User: The target is a domain of human CEMIP, a protein involved in hyaluronan breakdown, and the binder is a nanobody.

Target: NDFAYIEVDGKKYPSSEDGIQVVVIDGNQGRVVSHTSFRNSILQGIPWQLFNYVATIPDNSIVLMASKGRYVSRGPWTRVLEKLGADRGLKLKEQMAFVGFKGSFRPIWVTLDTEDHKAKIFQVVPIPVVKKKKL

Starting nanobody: QVQLVESGGGLVQPGGSLRLSCAASGFTFSDHDMTWVRQAPGKGPEWIAYIYDSGDTFRDDSTKGRFTISRDNAKNTLYLQMTSLKPEDTALYYCARGFSEWSYFDYRGPGTQVTVSS

Predicted complex (target, then binder):
């Protein structure tokens, strides 16, 4: 639970604050463009800072999230996970890890892992991120 | 265009009750989460309660039992029932759209003043 970090192409993005850490990757080029943490005081209640942050993420972005320590696992902030592709109504446990997507479709690699002891995702995402075509 | 208009505020004695209303227009009300927020002078905004588009509610435990959020989708109206009011509840109360699956939000109304004093 103190082993909370996000790693992208070998580079680690640690967090020292309990709460949720977020890394945003440009889905066109695969570059990390943002790393931000939201501590529990922000997640409690209605976290306008988090909502506004997610709203400004460019479309076609990969969004990684991971819990750090004892995080606020319930509340309106969890709607962000649904917006980024998580199943509606999922209940978070004491740890979570998430690979999501900001855009008009839901890639198949969107994944949420939530467990009481350790949550971990390893994922390879094809770049550029594209919607599969239908004929 | 999105409009939210609050009403029902006013001056009330400690221990009293008020019911706030928020009339919504310019969007499909039933498709959106809604919320009530208050802001006292010199303080930051404080979340009160959140209601999902499904009607399920979530509220901060510190206001448990005194404030109840509800909605009437047929009337496009959001409500906050406030009871056992205390001077500490004095604030500007406003409604806002919550986070929706496919739209950005940060629309709120101008607010309605609630003043709790003798």
């Amino acid at each position: 639970n103190d082993f909370a970090y996000i790693e992208v192409d070998g580079k680690k993005y640690p967090s020292s604050e309990d709460g949720i850490q977020v890394v945003v990757i440009d889905g066109n080029q695969g570059r990390v463009v943002s790393h931000t943490s939201f501590r529990n005081s922000i997640l409690q209640g209605i976290p306008w800072q988090l909502f506004n942050y997610v709203a400004t993420i460019p479309d076609n972005s990969i969004v990684l999230m991971a819990s750090k320590g004892r995080y606020v696992s319930r509340g309106p902030w969890t709607r962000v996970l649904e917006k980024l592709g998580a199943d509606r109504g999922l209940k978070l446990k004491e740890q979570m890890a998430f690979v999501g997507f900001k855009g008009s479709f839901r890639p198949i690699w969107v994944t949420l892992d939530t467990e009481d002891h350790k949550a971990k995702i390893f994922q390879v995402v094809p770049i550029p991120v594209v919607k599969k075509k239908k004929l | 265009q999105v409009q939210l208009v609050e009403s029902g505020g006013g001056l009330v004695q400690p221990g009293g009750s008020l019911r706030l209303s928020c009339a919504a227009s310019g969007f499909t009300f039933s498709d959106h989460d809604m919320t009530w927020v208050r802001q006292a002078p010199g303080k930051g905004p404080e979340w009160i309660a959140y209601i999902y588009d499904s009607g399920d509610t979530f509220r901060d435990d510190s206001t448990k039992g005194r404030f109840t959020i509800s909605r009437d989708n047929a009337k496009n109206t959001l409500y906050l029932q406030m009871t056992s009011l205390k001077p500490e509840d004095t604030a500007l109360y406003y409604c806002a759209r919550g986070f929706s699956e496919w739209s950005y939000f940060d629309y709120r109304g101008p607010g309605t003043q609630v003043t709790v004093s003798s």

Where is the site?

Reply: It spans target helices bearing W48, F51, A55, P76, R79 and K83, and loops bearing I46, G75 and R88. Numbering is sequential along each chain, not by an antibody scheme. All structures and binding outcomes here are computed, not measured.

User: The first trial makes F58M, A96W and F99L. In CDR2, F58 rests on target R74, G75 and P76. In CDR3, A96 grazes target W48, and F99 sits against target F51, R79, V80 and K83. What happens to binding?

Reply: Predicted binding is about unchanged, so the starting design stays. The variant cannot be placed reliably, leaving its contacts unknown.

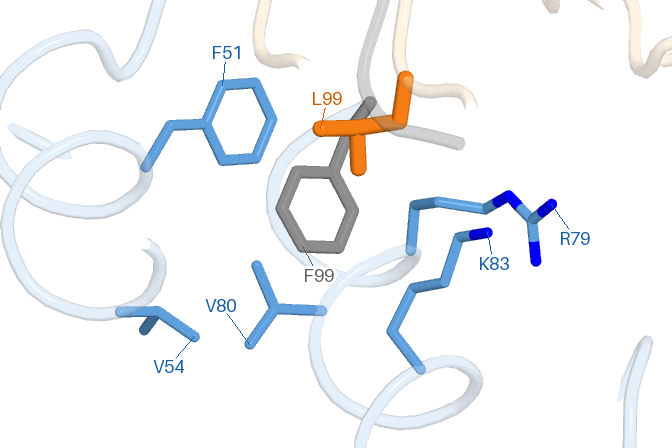
F99L beside target F51, R79, V80 and K83, with the old side chain gray, the new one orange and target residues blue. Here and below, any dashes link polar atoms that lie close in one sampled model; a bond that most other predictions lack is treated as absent in the text.

User: Would F58M with S100D and S103G outcompete the start? In CDR3, S100 brushes target K83, while S103 has no stable contact.

Reply: No, it is predicted to probably lose. The model settles on no clear pose, so contacts cannot explain why.

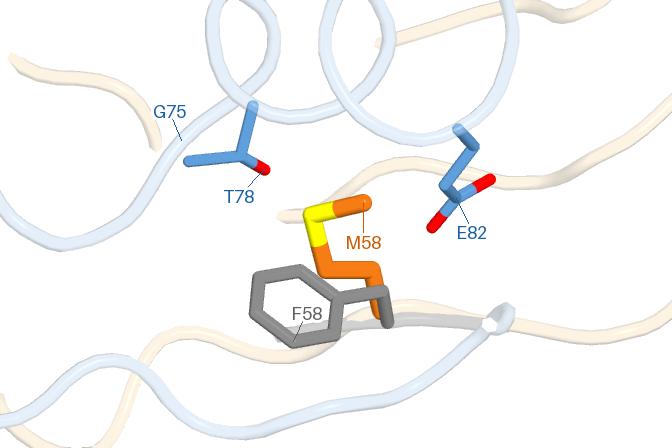
F58M near target G75, T78 and E82, with the old binder laid onto the new pose.

User: Is F58M with G98V an upgrade or a downgrade? G98, in CDR3, makes no lasting contact.

Reply: Probably a downgrade in predicted binding, so the start remains the best design so far. Again the pose is too uncertain to interpret.

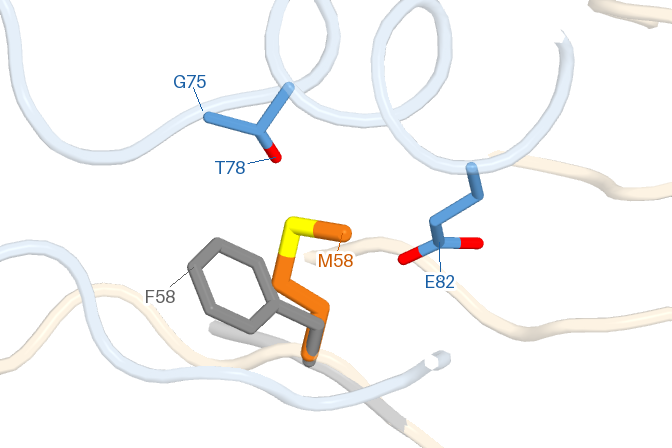
F58M beside target G75, T78 and E82, with the old binder superimposed on the new pose.

User: How does F58M with T35I and F105A affect binding? T35 in CDR1 lies against target I46, and F105 in CDR3 skims target W48.

Reply: Predicted binding increases greatly, and all three edits are carried forward. The nanobody shifts: I35 meets target I46 and P76, M58 lies against target R79, and A105 has no stable contact. Binder Y50 gains packing with target R79, and binder Y52 hydrogen-bonds to target E82, while binder D53 loses its salt bridges to target R79 and R88. The new seating may fit better, but no single edit can take the credit.

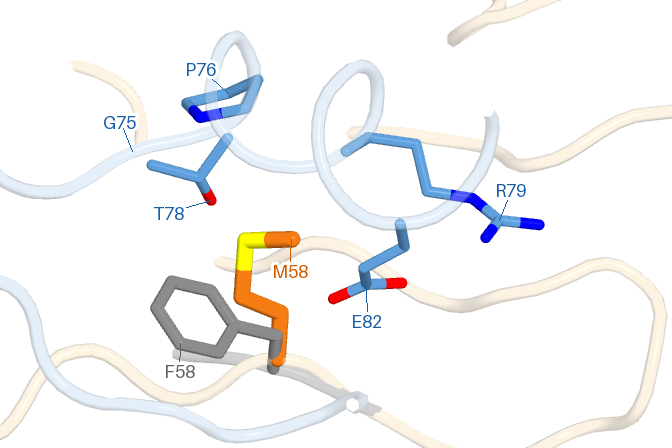
F58M among target G75, P76, R79 and E82, with the old binder overlaid on the new pose.

User: Would D33Q, Y50E and D56Q beat that design? D33 in CDR1 forms a salt bridge with target R79. In CDR2, D56 forms one with target R88, and Y50 rests on target P76 and R79.

Reply: No, it is predicted to lose by a wide margin, with no dependable pose. Removing the arginines' charge partners and an aromatic packing surface plausibly hurts, though these effects cannot be separated.

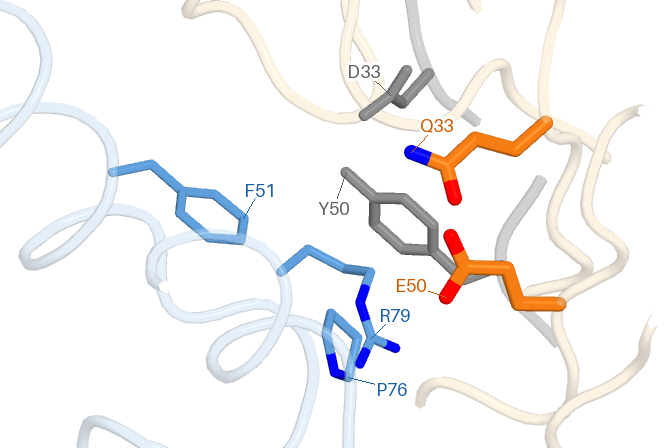
Y50E and D33Q near target F51, P76 and R79.

User: Are F99W, S100V, W102R and A105H, all in CDR3, an upgrade? F99 now contacts target F51, V54, A55, R79, V80 and K83. S100 grazes target A55, and the other two lack steady contacts.

Reply: A slight predicted upgrade, making this the best design so far. W99 sits against target F51, V54, A55 and K83, V100 and R102 brush target A55, and H105 has no steady partner. The larger ring may cover this mostly hydrophobic patch better, but its effect is not isolated.

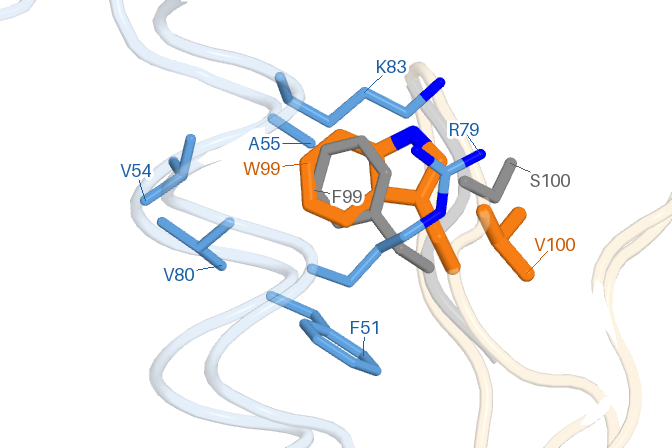
F99W and S100V with target F51, V54, A55 and K83.

User: What do V100S, R102K and S103G do to binding? V100 and R102 lightly touch target A55, while S103 has no regular partner.

Reply: Predicted binding is essentially unaffected, and the edits are dropped. None of the new residues holds a contact. Binder Y94 and A96 reach target I46, and binder R97 makes a backbone hydrogen bond to target W48, but binder Y50 leaves target R79.

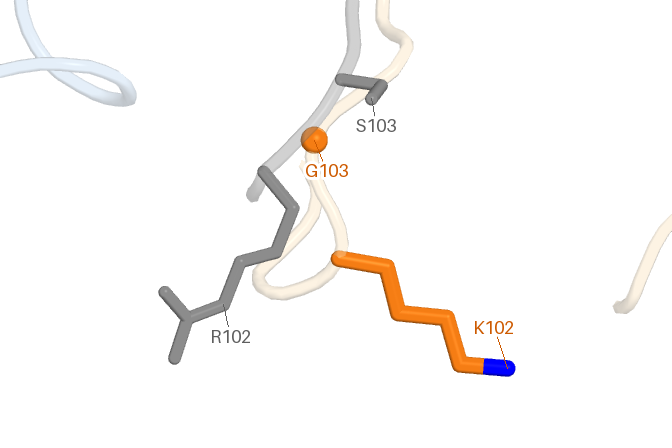
S103G and R102K, with no target residue close enough to draw.

User: Would M58N with D106W outcompete the best design so far? M58 lies across target G75, P76 and R79, and D106 in CDR3 leans on target W48.

Reply: No, it is expected to lose. N58 makes no stable contact, although W106 meets target I46 and W48, and binder Y94 and A96 also reach that isoleucine. Short, polar asparagine may give up useful packing, but the tryptophan could share the blame.

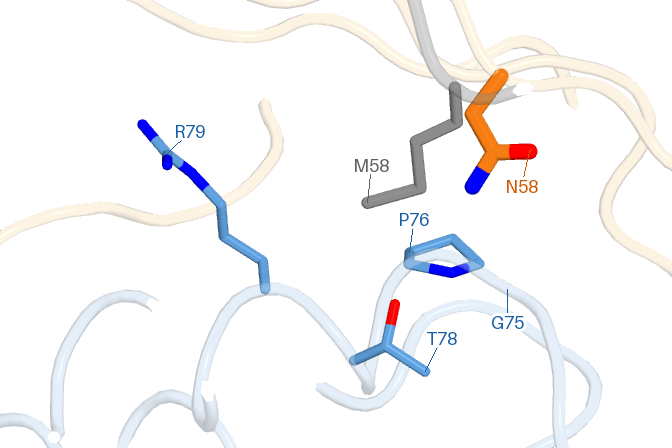
M58N near target G75, P76, T78 and R79.

User: Are V100T, R102K and S103T a step up or down? Of the old residues, only V100 and R102 skim the target, at A55.

Reply: Neither; the prediction is a sideways move, and nothing is kept. T100 and K102 still skim target A55, and T103 grazes target N52, A55 and T56. Binder Y104 adds packing with target I46 and hydrogen bonds to target W48 and N52, without evident benefit.

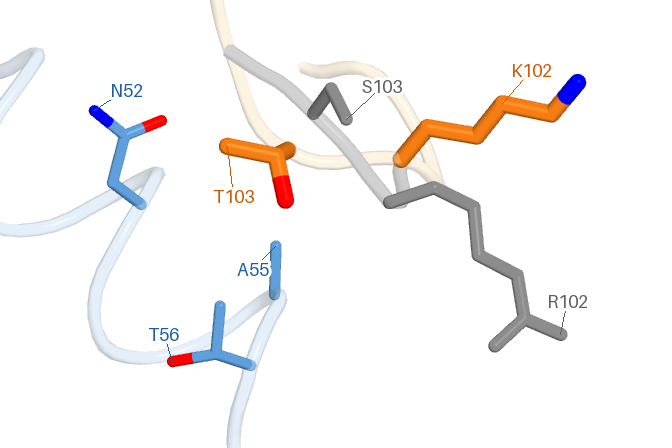
S103T and R102K beside target N52, A55 and T56.

User: From those same marginal contacts, what is the impact of V100S, R102K and S103N?

Reply: Predicted binding increases slightly, and these edits are carried forward. S100 and K102 have no steady contact, and N103 only brushes target N52, so the contacts do not explain the gain.

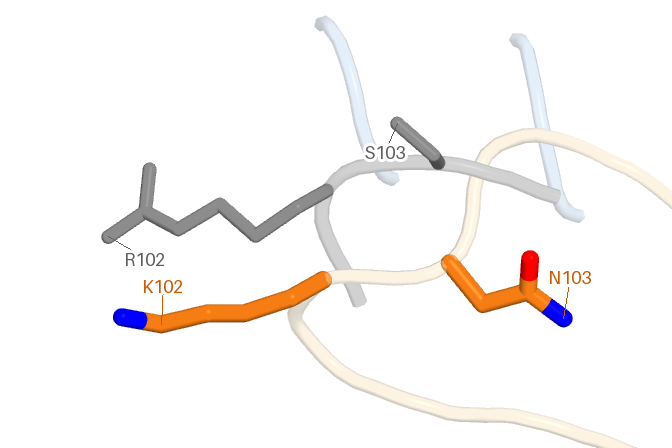
S103N and R102K, with no target residue near enough to show.

User: Would I35T, R59E and N103S beat this new design? I35 sits against target I46 and P76, R59 in CDR2 grazes target R74, and N103 grazes target N52.

Reply: Plausibly not; they are modelled as evenly matched, so the edits are dropped. T35 keeps target I46 but loses P76, E59 has no lasting contact, and S103 settles against target N52. This suggests isoleucine is not essential at binder position 35.

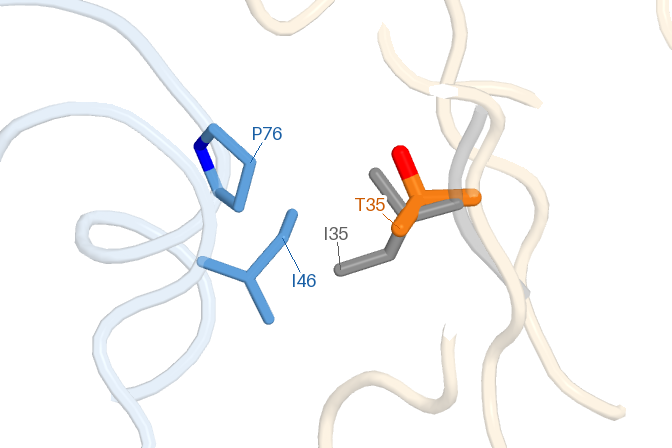
I35T beside target I46 and P76.

User: Is N103Y alone an upgrade, given that N103 only just reaches target N52?

Reply: It is a sideways move in predicted binding, so N103 stays. Y103 touches target N52 just as lightly, which may explain the tolerance. Binder S54 gains a hydrogen bond to target R88, and binder H105 gains packing and a backbone hydrogen bond with target W48, to no clear advantage.

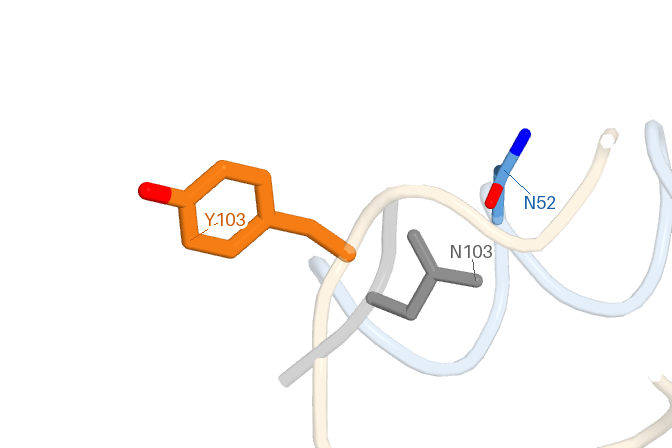
N103Y next to target N52.

User: How do I35M, N103S and H105R change binding? I35 contacts target I46 and P76, N103 brushes target N52, and H105 has no steady partner.

Reply: Computed binding is about the same, and nothing is kept. M35 retains both contacts, as might be expected of another hydrophobic side chain. S103 skims target N52 and T56, R105 finds no stable partner, and binder R108 reaches target I46.

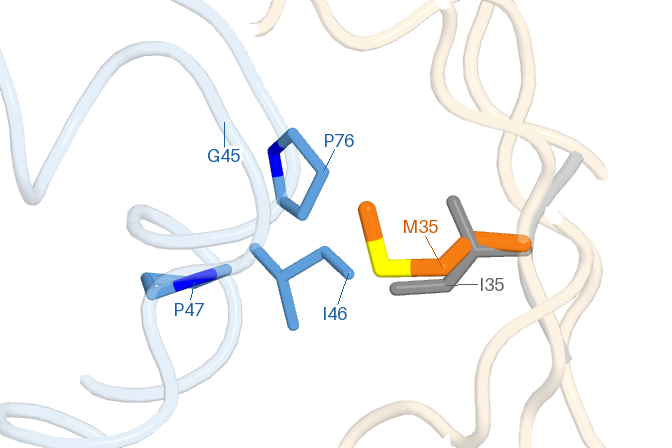
I35M with target G45, I46, P47 and P76.

User: Would I35M and N103S win with D53E instead? D53, in CDR2, now only grazes target R79.

Reply: Plausibly not; the predictions are level, and the best design so far stands. M35 keeps target I46 and P76, S103 has no steady contact, and E53 forms a salt bridge with target R79. Glutamate's extra length probably allows that bridge, but the combination brings no net gain.

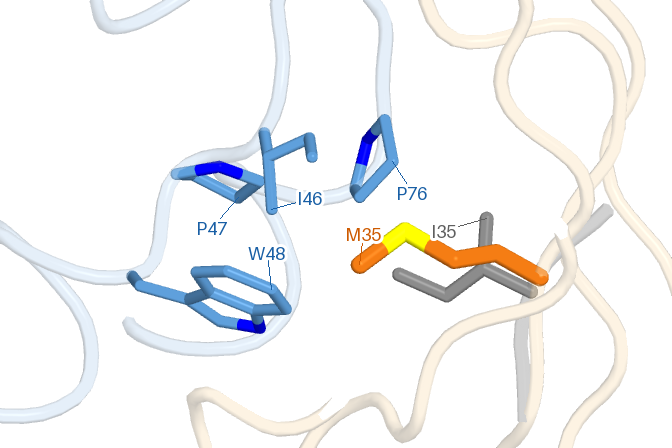
I35M with target I46, P47, W48 and P76.

User: Which design is best overall?

Reply: It carries T35I, F58M, F99W, W102K, S103N and F105H. It is predicted to bind far better than the start, with moderate confidence in its interface.

Final nanobody: QVQLVESGGGLVQPGGSLRLSCAASGFTFSDHDMIWVRQAPGKGPEWIAYIYDSGDTMRDDSTKGRFTISRDNAKNTLYLQMTSLKPEDTALYYCARGWSEKNYHDYRGPGTQVTVSS

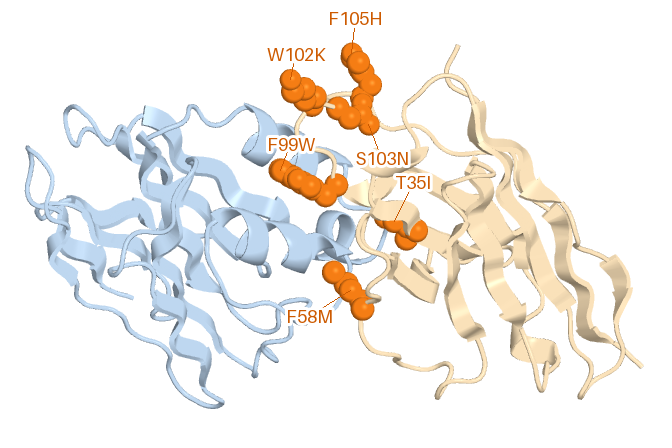
The whole final complex, with the target pale blue, the binder pale orange and side chains that differ from the start as orange spheres.

User: What does this target want from a binder?

Reply: The predictions favor hydrophobic packing bordered by charge pairs. A large aromatic at binder position 99 covers target F51, V54, A55 and V80. Binder I35 and V37 meet target I46, with methionine or threonine also tolerated at 35. Binder W47, Y50 and M58 gather around target P76, while binder A96 and D106 meet target W48.

Acidic side chains suit the target's basic residues: binder D33, D56 and E101 pair with target R79, R88 and K83, respectively. Binder Y52 adds a hydrogen bond to target E82.

Binder positions 100, 102, 103 and 105 accept several side chains, and extra contacts alone do not ensure better predicted binding. The predictions disfavor neutralizing binder D33 and D56 while making Y50 acidic, and pairing M58N with D106W. More tentatively, they disfavor G98V, or S100D with S103G, each seen only alongside F58M.